The binder, an antibody Fv, covers a stretch of β-sheet, the adjoining loops and the N-terminal helix of a DUF7683 domain-containing protein from Pleionea mediterranea. On this surface, aromatic side chains are interspersed with acidic ones.

Target sequence: MIDMEFKVRRYISEFSEETDELIAEYDLGSFELKEFQIEFGEPNSESPMFDCYPIKECNVEFLAKYLEKEPEWDFVHKAYFLEAHAI

Starting design: VH: QVQLVESGGGLVKPGGSLRLSCAASGFTIDEYKMTWIRQAPGQGLEWVSYIRPGINAAYYADSVKGRFTISRDNAKNSLFLQMNSLRVEDTAVYYCARIEGLRSLDVWGQGTTVTVSS VL: DIQMTQSPSSLSASVGDRVTITCRASQSISSYLNWYQQKPGKAPKLLIYAASRLQSGVPSRFSGSGSGTDFTLTISSLQPEDFATYYCQQGYDPYTFTFGQGTRLEIK

A model of the two together, with the target as the first chain:
Amino acid sequence: MIDMEFKVRRYISEFSEETDELIAEYDLGSFELKEFQIEFGEPNSESPMFDCYPIKECNVEFLAKYLEKEPEWDFVHKAYFLEAHAI
Amino acid sequence: QVQLVESGGGLVKPGGSLRLSCAASGFTIDEYKMTWIRQAPGQGLEWVSYIRPGINAAYYADSVKGRFTISRDNAKNSLFLQMNSLRVEDTAVYYCARIEGLRSLDVWGQGTTVTVSS
Amino acid sequence: DIQMTQSPSSLSASVGDRVTITCRASQSISSYLNWYQQKPGKAPKLLIYAASRLQSGVPSRFSGSGSGTDFTLTISSLQPEDFATYYCQQGYDPYTFTFGQGTRLEIK
């Protein structure tokens, strides 16, 4: 799979809903592709999840297991996305 | 099947305005980064702008910054490019495209032509 | 901005030839290098993504290689439908996309 061929930074991006500006990024300490595909409803089992996935309140408990530093979650004023960047 | 269809091109005088539309089918536009690419007659491809999914964060090439505005309407599953203060050098075919994965442009529309001429 | 330089700007070749087109980035772009084919009057089509991965539906005679700054598109045995203009593109910069100037491949 392409995700096994590339060293990829996996992180959460935090944006302001008011200004649309990037506020912060939070690196994942670990990543388990199959578990993430299930959690984020990725229908293609061959997808390495390199696209941008919106995070909802129901995902918070799952993501807490993979974050060293958790955002101060605020789904009213902020938007969060699961992202990937090849390094 | 995944498809993008542009419209709204035409002839406009320098200093004028034009609004391009891009209708998406077969996928939800707000799940992908979306972009406009242009190609002047006889020339190469030039990136114009892109917009992020789920939020209105948008980015622009220096040549269009302050004059062009990218937007989307999720109810219409459509992408837009508002072009103001048009110049002769904005003459081009404008393509919309979907960004996927490691930032490849995997789906393109057919293009719509903008001609800026006095 | 990250500048993308293609070489050659144009070339002539015969059906059955092996063709190589190169693309150089002004700084490392890791593997964020994509290749597109464009025929006259048509929109570009994605051929290669992530420097070396073949897009679905693209013939296996197309291949890509490289990482960092130097990248190559190869057509192993040129077919009549391959006469087109080819573009490379970087997606490494989180705020911009940059294309090479294009390589026009013509029939000899």
């Amino acid at each position: 799979m392409i995700d096994m061929e590339f060293k990829v930074r996996r992180y959460i991006s935090e944006f302001s809903e008011e200004t649309d500006e990037l506020i912060a990024e939070y690196d994942l300490g670990s990543f388990e592709l199959k578990e993430f595909q299930i959690e984020f409803g990725e229908p293609n089992s061959e997808s390495p999840m390199f696209d941008c996935y919106p995070i909802k309140e129901c995902n918070v408990e799952f993501l807490a297991k993979y974050l060293e530093k958790e955002p101060e979650w605020d789904f009213v004023h902020k938007a969060y996305f699961l992202e990937a960047h090849a390094i | 099947q995944v498809q993008l269809v542009e419209s709204g091109g035409g002839l406009v005088k320098p200093g004028g305005s034009l609004r391009l539309s891009c209708a998406a089918s077969g996928f939800t536009i707000d799940e992908y980064k979306m972009t406009w690419i242009r190609q002047a007659p006889g020339q190469g491809l030039e990136w114009v702008s892109y917009i992020r999914p789920g939020i209105n964060a948008a980015y622009y090439a220096d040549s269009v910054k302050g004059r062009f505005t990218i937007s989307r309407d999720n109810a219409k599953n459509s992408l837009f490019l508002q072009m103001n203060s048009l110049r002769v050098e904005d003459t081009a075919v404008y393509y919309c495209a979907r960004i996927e994965g490691l930032r490849s442009l995997d789906v393109w529309g057919q293009g719509t032509t903008v001609t800026v001429s006095s | 901005d990250i500048q993308m330089t293609q070489s050659p700007s144009s070339l002539s070749a015969s059906v059955g030839d092996r063709v190589t087109i190169t693309c150089r980035a002004s700084q490392s772009i890791s593997s964020y290098l994509n290749w597109y084919q464009q025929k006259p009057g048509k929109a570009p089509k994605l051929l290669i993504y992530a420097a070396s991965r073949l897009q679905s539906g693209v013939p296996s005679r197309f291949s890509g290689s490289g990482s960092g700054t130097d990248f190559t598109l190869t057509i192993s045995s040129l077919q009549p439908e391959d006469f087109a203009t080819y573009y490379c593109q970087q997606g490494y910069d989180p705020y911009t996309f940059t294309f090479g100037q294009g390589t026009r491949l013509e029939i000899k």

Binder residues carry a VH or VL prefix, and all others belong to the target. Numbering runs sequentially along each chain. Every structure and outcome here comes from a prediction model, not from experiment. Each candidate is built on, and compared with, the best design so far, which I call the parent.

## Candidate 1

If VH Leu102 is changed to Met, binding is likely to be much poorer. The leucine, in CDR-H3, packs against Phe50, whereas the methionine variant cannot be placed reliably on the target. Both are hydrophobic, so leucine's branched shape probably matters.

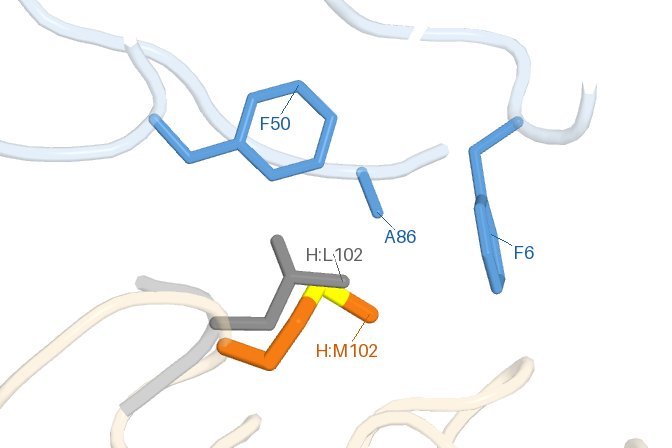
VH Leu102 to Met, overlaid on the parent's pose near Phe6, Phe50 and Ala86, with the old side chain gray, the new one orange and target residues blue. Throughout, dashed lines are the polar contacts of just the one model drawn; the text goes by what most predictions agree on, which may be fewer bonds.

## Candidate 2

VL Arg53 to Ser is a probable severe impairment. This CDR-L2 arginine lies against Ile2 and forms a salt bridge with Glu5 on the helix. With serine, no convincing complex emerges, perhaps because so short a side chain cannot reach the target.

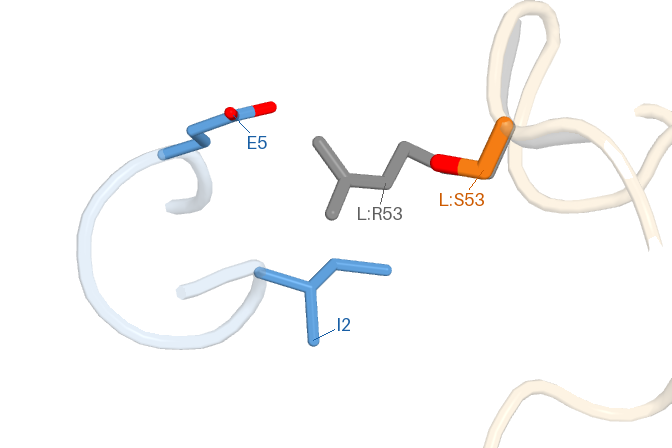
VL Arg53 to Ser, overlaid on the parent's pose beside Ile2 and Glu5.

## Candidate 3

VH Arg52 to Val yields a far looser binder in the model. From CDR-H2, the arginine rests on Phe15 and pairs with Glu83. Valine leaves the docking uncertain, presumably lacking both the reach and a polar group for the carboxylate.

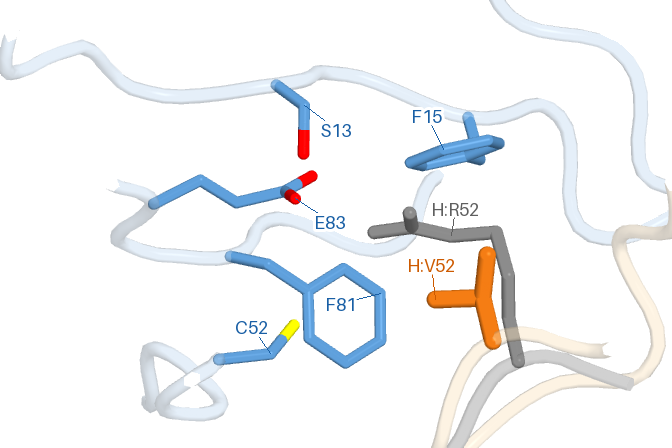
VH Arg52 to Val, with Phe15, Cys52, Phe81 and Glu83.

## Candidate 4

VH Leu102 to Asn with VL Ser31 to Thr gives a much worse predicted binder. The original residues touch Phe50 and Phe6, respectively, and the variant finds no dependable pose. A polar amide seems a poor partner for Phe50, but the two effects cannot be separated.

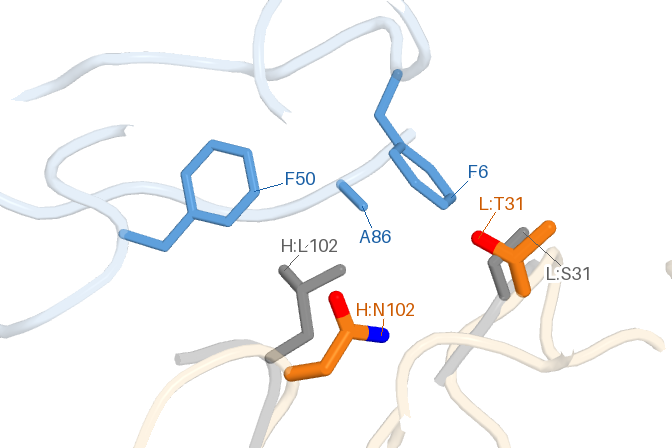
VH Leu102 to Asn and VL Ser31 to Thr, overlaid on the parent's pose near Phe6, Phe50 and Ala86.

## Candidate 5

Next to the parent, the VH Tyr59 to Phe variant is expected to bind far worse. This CDR-H2 tyrosine only grazes Phe15, yet removing its hydroxyl leaves no trustworthy pose. The contacts do not explain why.

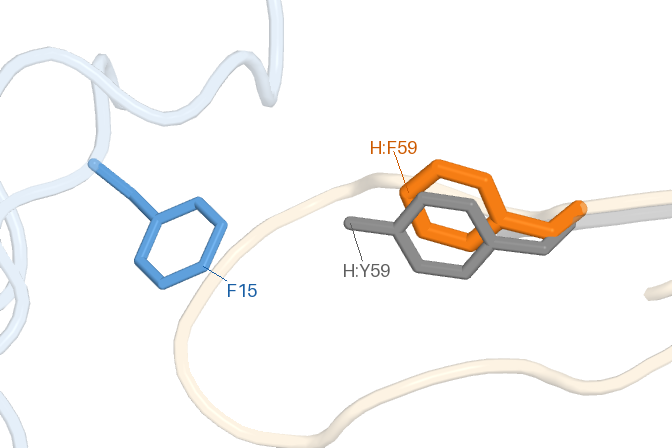
VH Tyr59 to Phe, overlaid on the parent's pose near Phe15.

## Candidate 6

VL Tyr32 to Ile is strongly unfavorable for predicted binding. The CDR-L1 tyrosine lies against His85 and Ala86 and hydrogen-bonds to the Ala86 backbone. With isoleucine the complex is poorly defined, which suggests that a β-branched side chain cannot stand in for the flat ring.

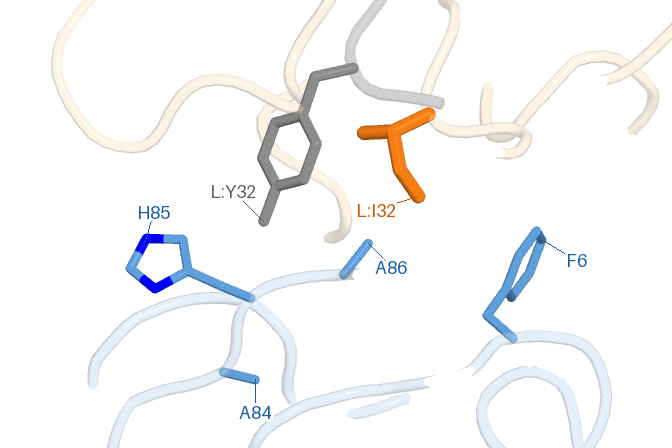
VL Tyr32 to Ile, with Phe6, His85 and Ala86.

## Candidate 7

If VH Ala57 becomes Asp, binding is likely to be far weaker. The alanine, in CDR-H2, sits against Phe15 and Asp20, and the variant has no settled placement. A carboxylate so close to Asp20 would plausibly be repelled.

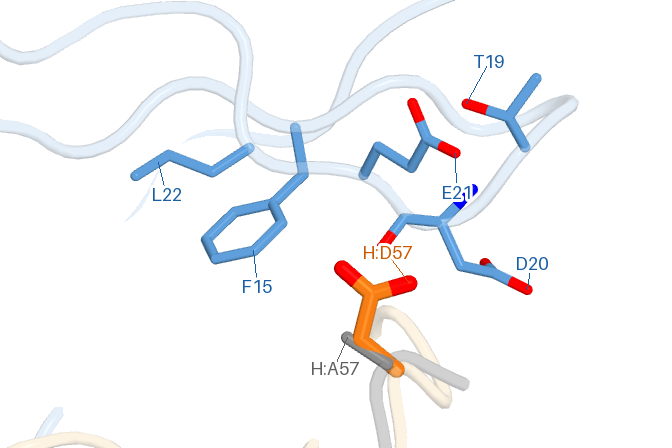
VH Ala57 to Asp, overlaid on the parent's pose near Phe15, Asp20 and Glu21.

## Candidate 8

VH Glu100 to Lys is a probable improvement. The glutamate puts a negative charge in CDR-H3 right beside Asp51. Lysine packs against that aspartate and forms a salt bridge, apparently turning repulsion into attraction. Elsewhere, the VL Tyr32 hydrogen bond moves from the backbone of Ala86 to that of Lys7. This candidate becomes the parent.

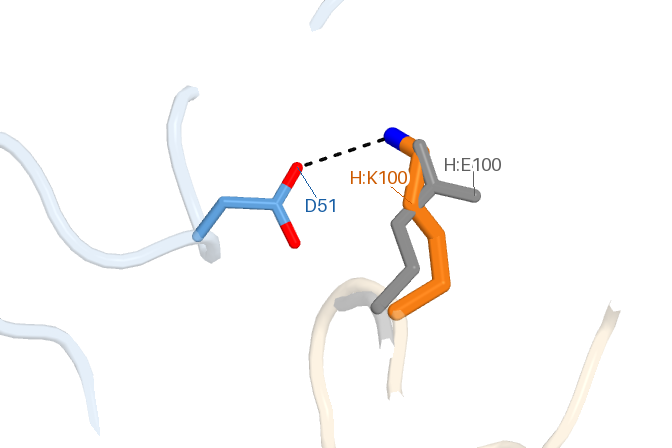
VH Glu100 to Lys, beside Asp51.

## Candidate 9

VH Ile99 to Tyr yields a much looser binder in the model. The isoleucine hardly meets the target, only brushing Asp51, so contacts say little about why the variant fails to dock convincingly. The larger ring might distort CDR-H3.

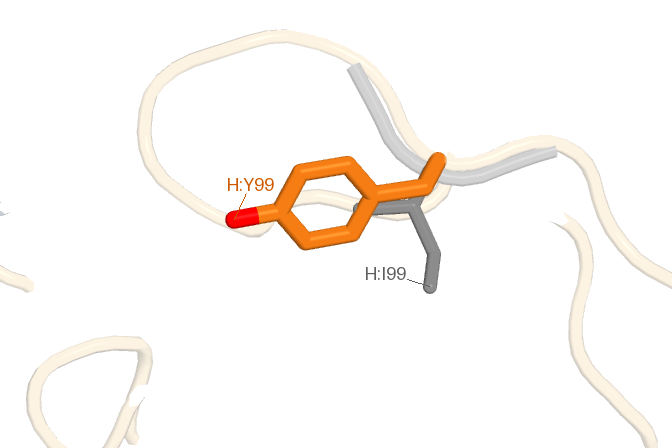
VH Ile99 to Tyr, overlaid on the parent's pose, with no target residue near enough to draw.

## Candidate 10

VH Leu102 to Tyr makes a far worse predicted binder. In this parent the leucine contacts Val8 as well as Phe50, and with tyrosine no reliable pose remains. Taken with the methionine and asparagine variants, this suggests a snug hydrophobic site that is selective for shape.

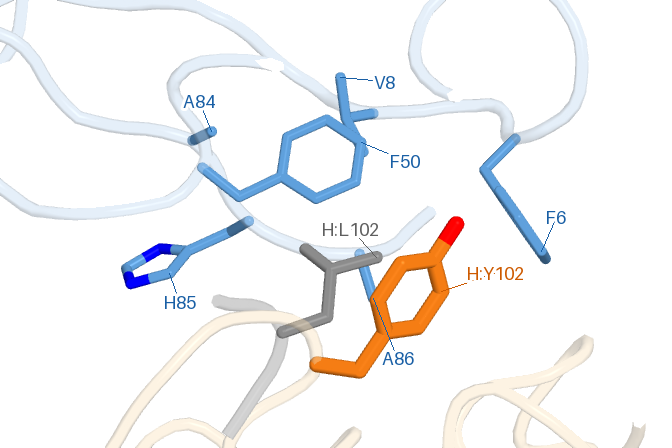
VH Leu102 to Tyr, overlaid on the parent's pose among Phe6, Val8, Phe50 and Ala86.

## Candidate 11

Compared with the parent, the VH Arg52 to Tyr variant is expected to bind better. The ring keeps the Phe15 contact and also packs against Cys52, Phe81 and Glu83, while a hydrogen bond to Glu83 replaces the salt bridge. Broad packing with a polar tip, which valine cannot offer, seems to matter more than charge.

Nearby, VH Lys33 now touches Cys52, and VH Ile55 trades Asp20 for Ala79. The tyrosine is carried forward.

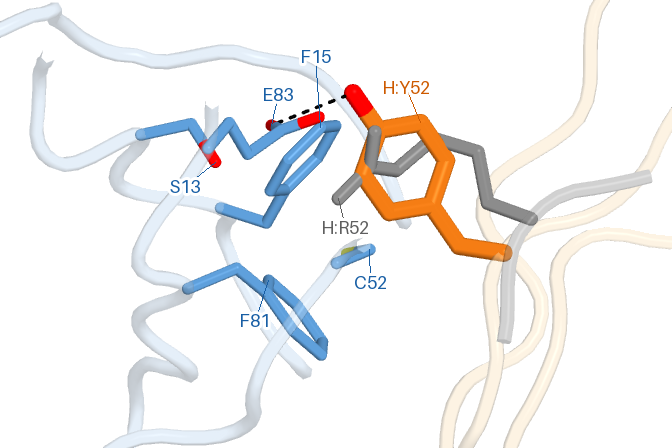
VH Arg52 to Tyr, with Phe15, Cys52, Phe81 and Glu83.

## Candidate 12

VL Ala50 to Asn with VL Arg53 to Tyr is roughly neutral for predicted binding. VL Asn50 touches Phe6 just as the alanine does. VL Tyr53 gives up Ile2 and the Glu5 salt bridge and lies on Phe6 instead. That packing, unavailable to serine, may offset the loss, though neither substitution is tested alone. The parent stays.

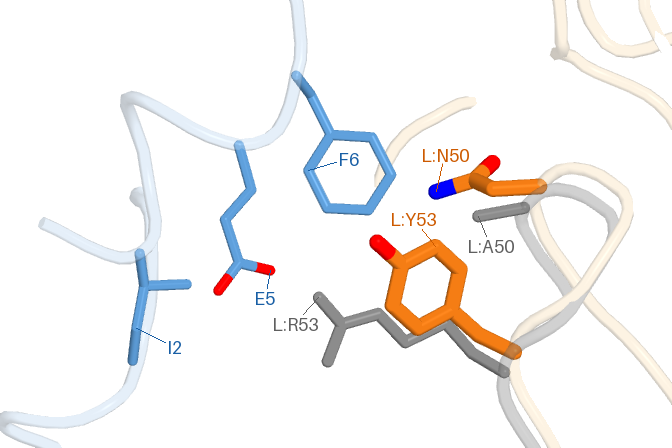
VL Ala50 to Asn and VL Arg53 to Tyr, with Ile2, Glu5 and Phe6.

## Candidate 13

If VL Tyr32 goes to Phe and VL Pro94 to Lys, binding is likely to be better. VL Phe32 keeps the Ala86 contact and adds Phe6, so the ring appears to matter more than the hydroxyl. In CDR-L3, VL Lys94 retains the proline's contact with His85 and forms a salt bridge with Glu25, despite the like charge of nearby Arg9. VH Leu102 also picks up Ala84. Either substitution could account for the gain, and both are kept.

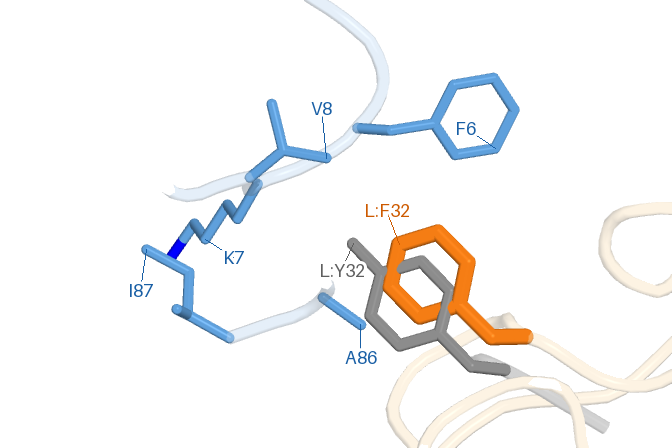
VL Tyr32 to Phe, with Phe6, Lys7, Ala86 and Ile87.

## Candidate 14

VH Tyr52 to Phe is a probable impairment. The ring still packs against Phe15, Cys52, Phe81 and Glu83, but the hydrogen bond to Glu83 is gone. With the same packing partners, the hydroxyl is the likely difference, and the parent keeps its tyrosine.

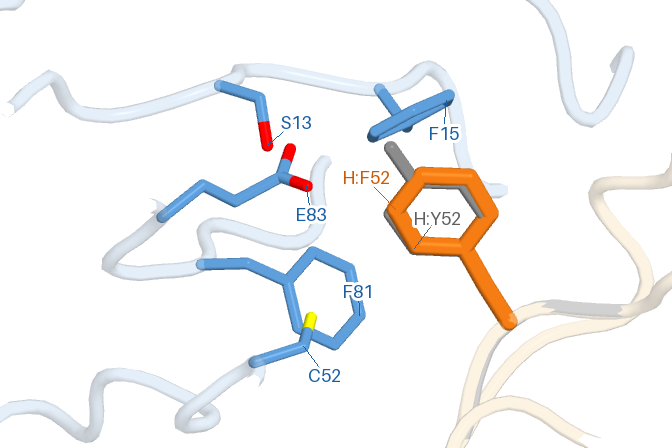
VH Tyr52 to Phe, with Phe15, Cys52, Phe81 and Glu83.

## Candidate 15

VH Arg103 to Phe with VH Ser104 to Glu yields a tighter binder in the model. Neither CDR-H3 position touches the target consistently, before or after. VH Leu102 gains a contact with Ala86, while VL Tyr92 loses a backbone hydrogen bond to His85. These shifts do not clearly explain the gain, which may come indirectly through the loop's shape. Both substitutions pass into the parent.

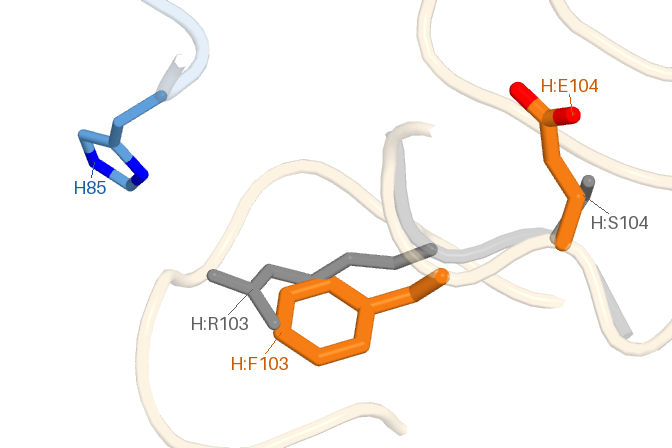
VH Arg103 to Phe and VH Ser104 to Glu, with His85.

## Candidate 16

VH Tyr52 to Leu with VH Ala57 to Tyr gives a worse predicted binder. The leucine holds only Phe15, losing Cys52, Phe81 and Glu83. VH Tyr57 keeps Phe15 but exchanges Asp20 for Glu21 and Leu22, while VH Ile55 and VH Asn56 move against Asp20. VH Lys33 loses Cys52 and its Glu83 salt bridge, and VH Pro53 loses Phe81. The weakened grip around Glu83 probably outweighs the new contacts, although the substitutions cannot be judged individually.

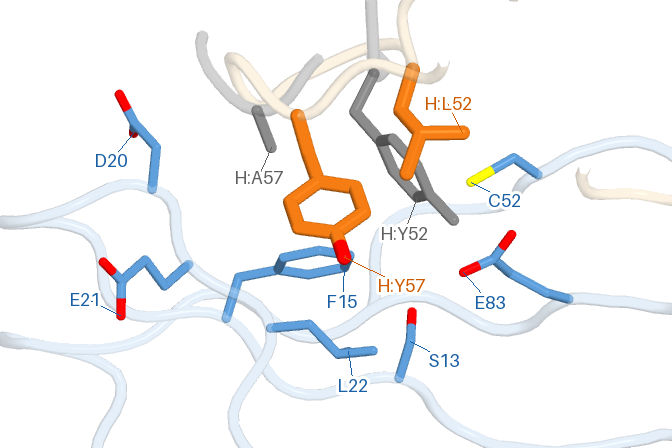
VH Tyr52 to Leu and VH Ala57 to Tyr, with Phe15, Asp20, Leu22 and Glu83.

## What the target wants

The best design is candidate 15, which carries VH Tyr52, Lys100, Phe103 and Glu104 together with VL Phe32 and Lys94. It is predicted to bind far better than the starting design, through a confidently modelled interface.

Final design: VH: QVQLVESGGGLVKPGGSLRLSCAASGFTIDEYKMTWIRQAPGQGLEWVSYIYPGINAAYYADSVKGRFTISRDNAKNSLFLQMNSLRVEDTAVYYCARIKGLFELDVWGQGTTVTVSS VL: DIQMTQSPSSLSASVGDRVTITCRASQSISSFLNWYQQKPGKAPKLLIYAASRLQSGVPSRFSGSGSGTDFTLTISSLQPEDFATYYCQQGYDKYTFTFGQGTRLEIK

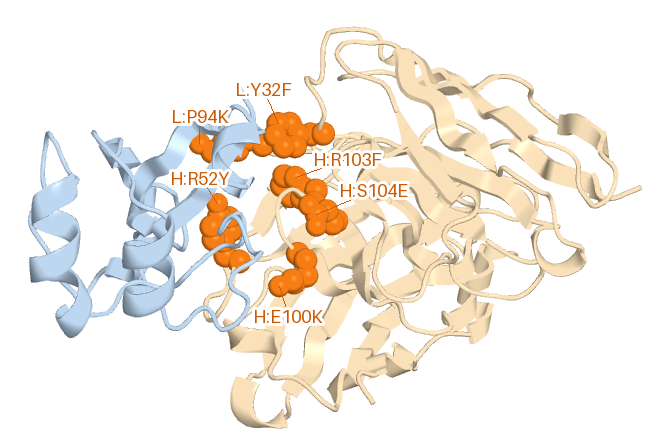
The whole final complex, with the target pale blue, the binder pale orange and side chains that differ from the start as orange spheres.

The predictions favor hydrophobic packing on the target's aromatic patches, combined with polar partners for its acidic residues. VH 52 does best as tyrosine, with its ring on Phe15, Cys52 and Phe81 and its hydroxyl on Glu83, flanked by VH Pro53, Ile55 and Ala57. VH 102 prefers leucine against Phe50, and VL 32 an aromatic ring by Phe6 and Ala86.

Among the charges, the clearest preference is for lysine at VH 100, facing Asp51, which the VH Gly101 backbone also hydrogen-bonds. VH Lys33 pairs with Glu83, VL Lys94 with Glu25 and VL Arg53 with Glu5, though tyrosine serves about as well at VL 53 alongside VL Asn50.

The models argue against acidic side chains facing Asp20 or Asp51, aliphatic ones at VH 52 or VL 32, and a short one at VL 53. They also favor keeping VH Tyr59 and Ile99 and the VH Phe103 and Glu104 pair, which seem to matter despite making little or no direct contact.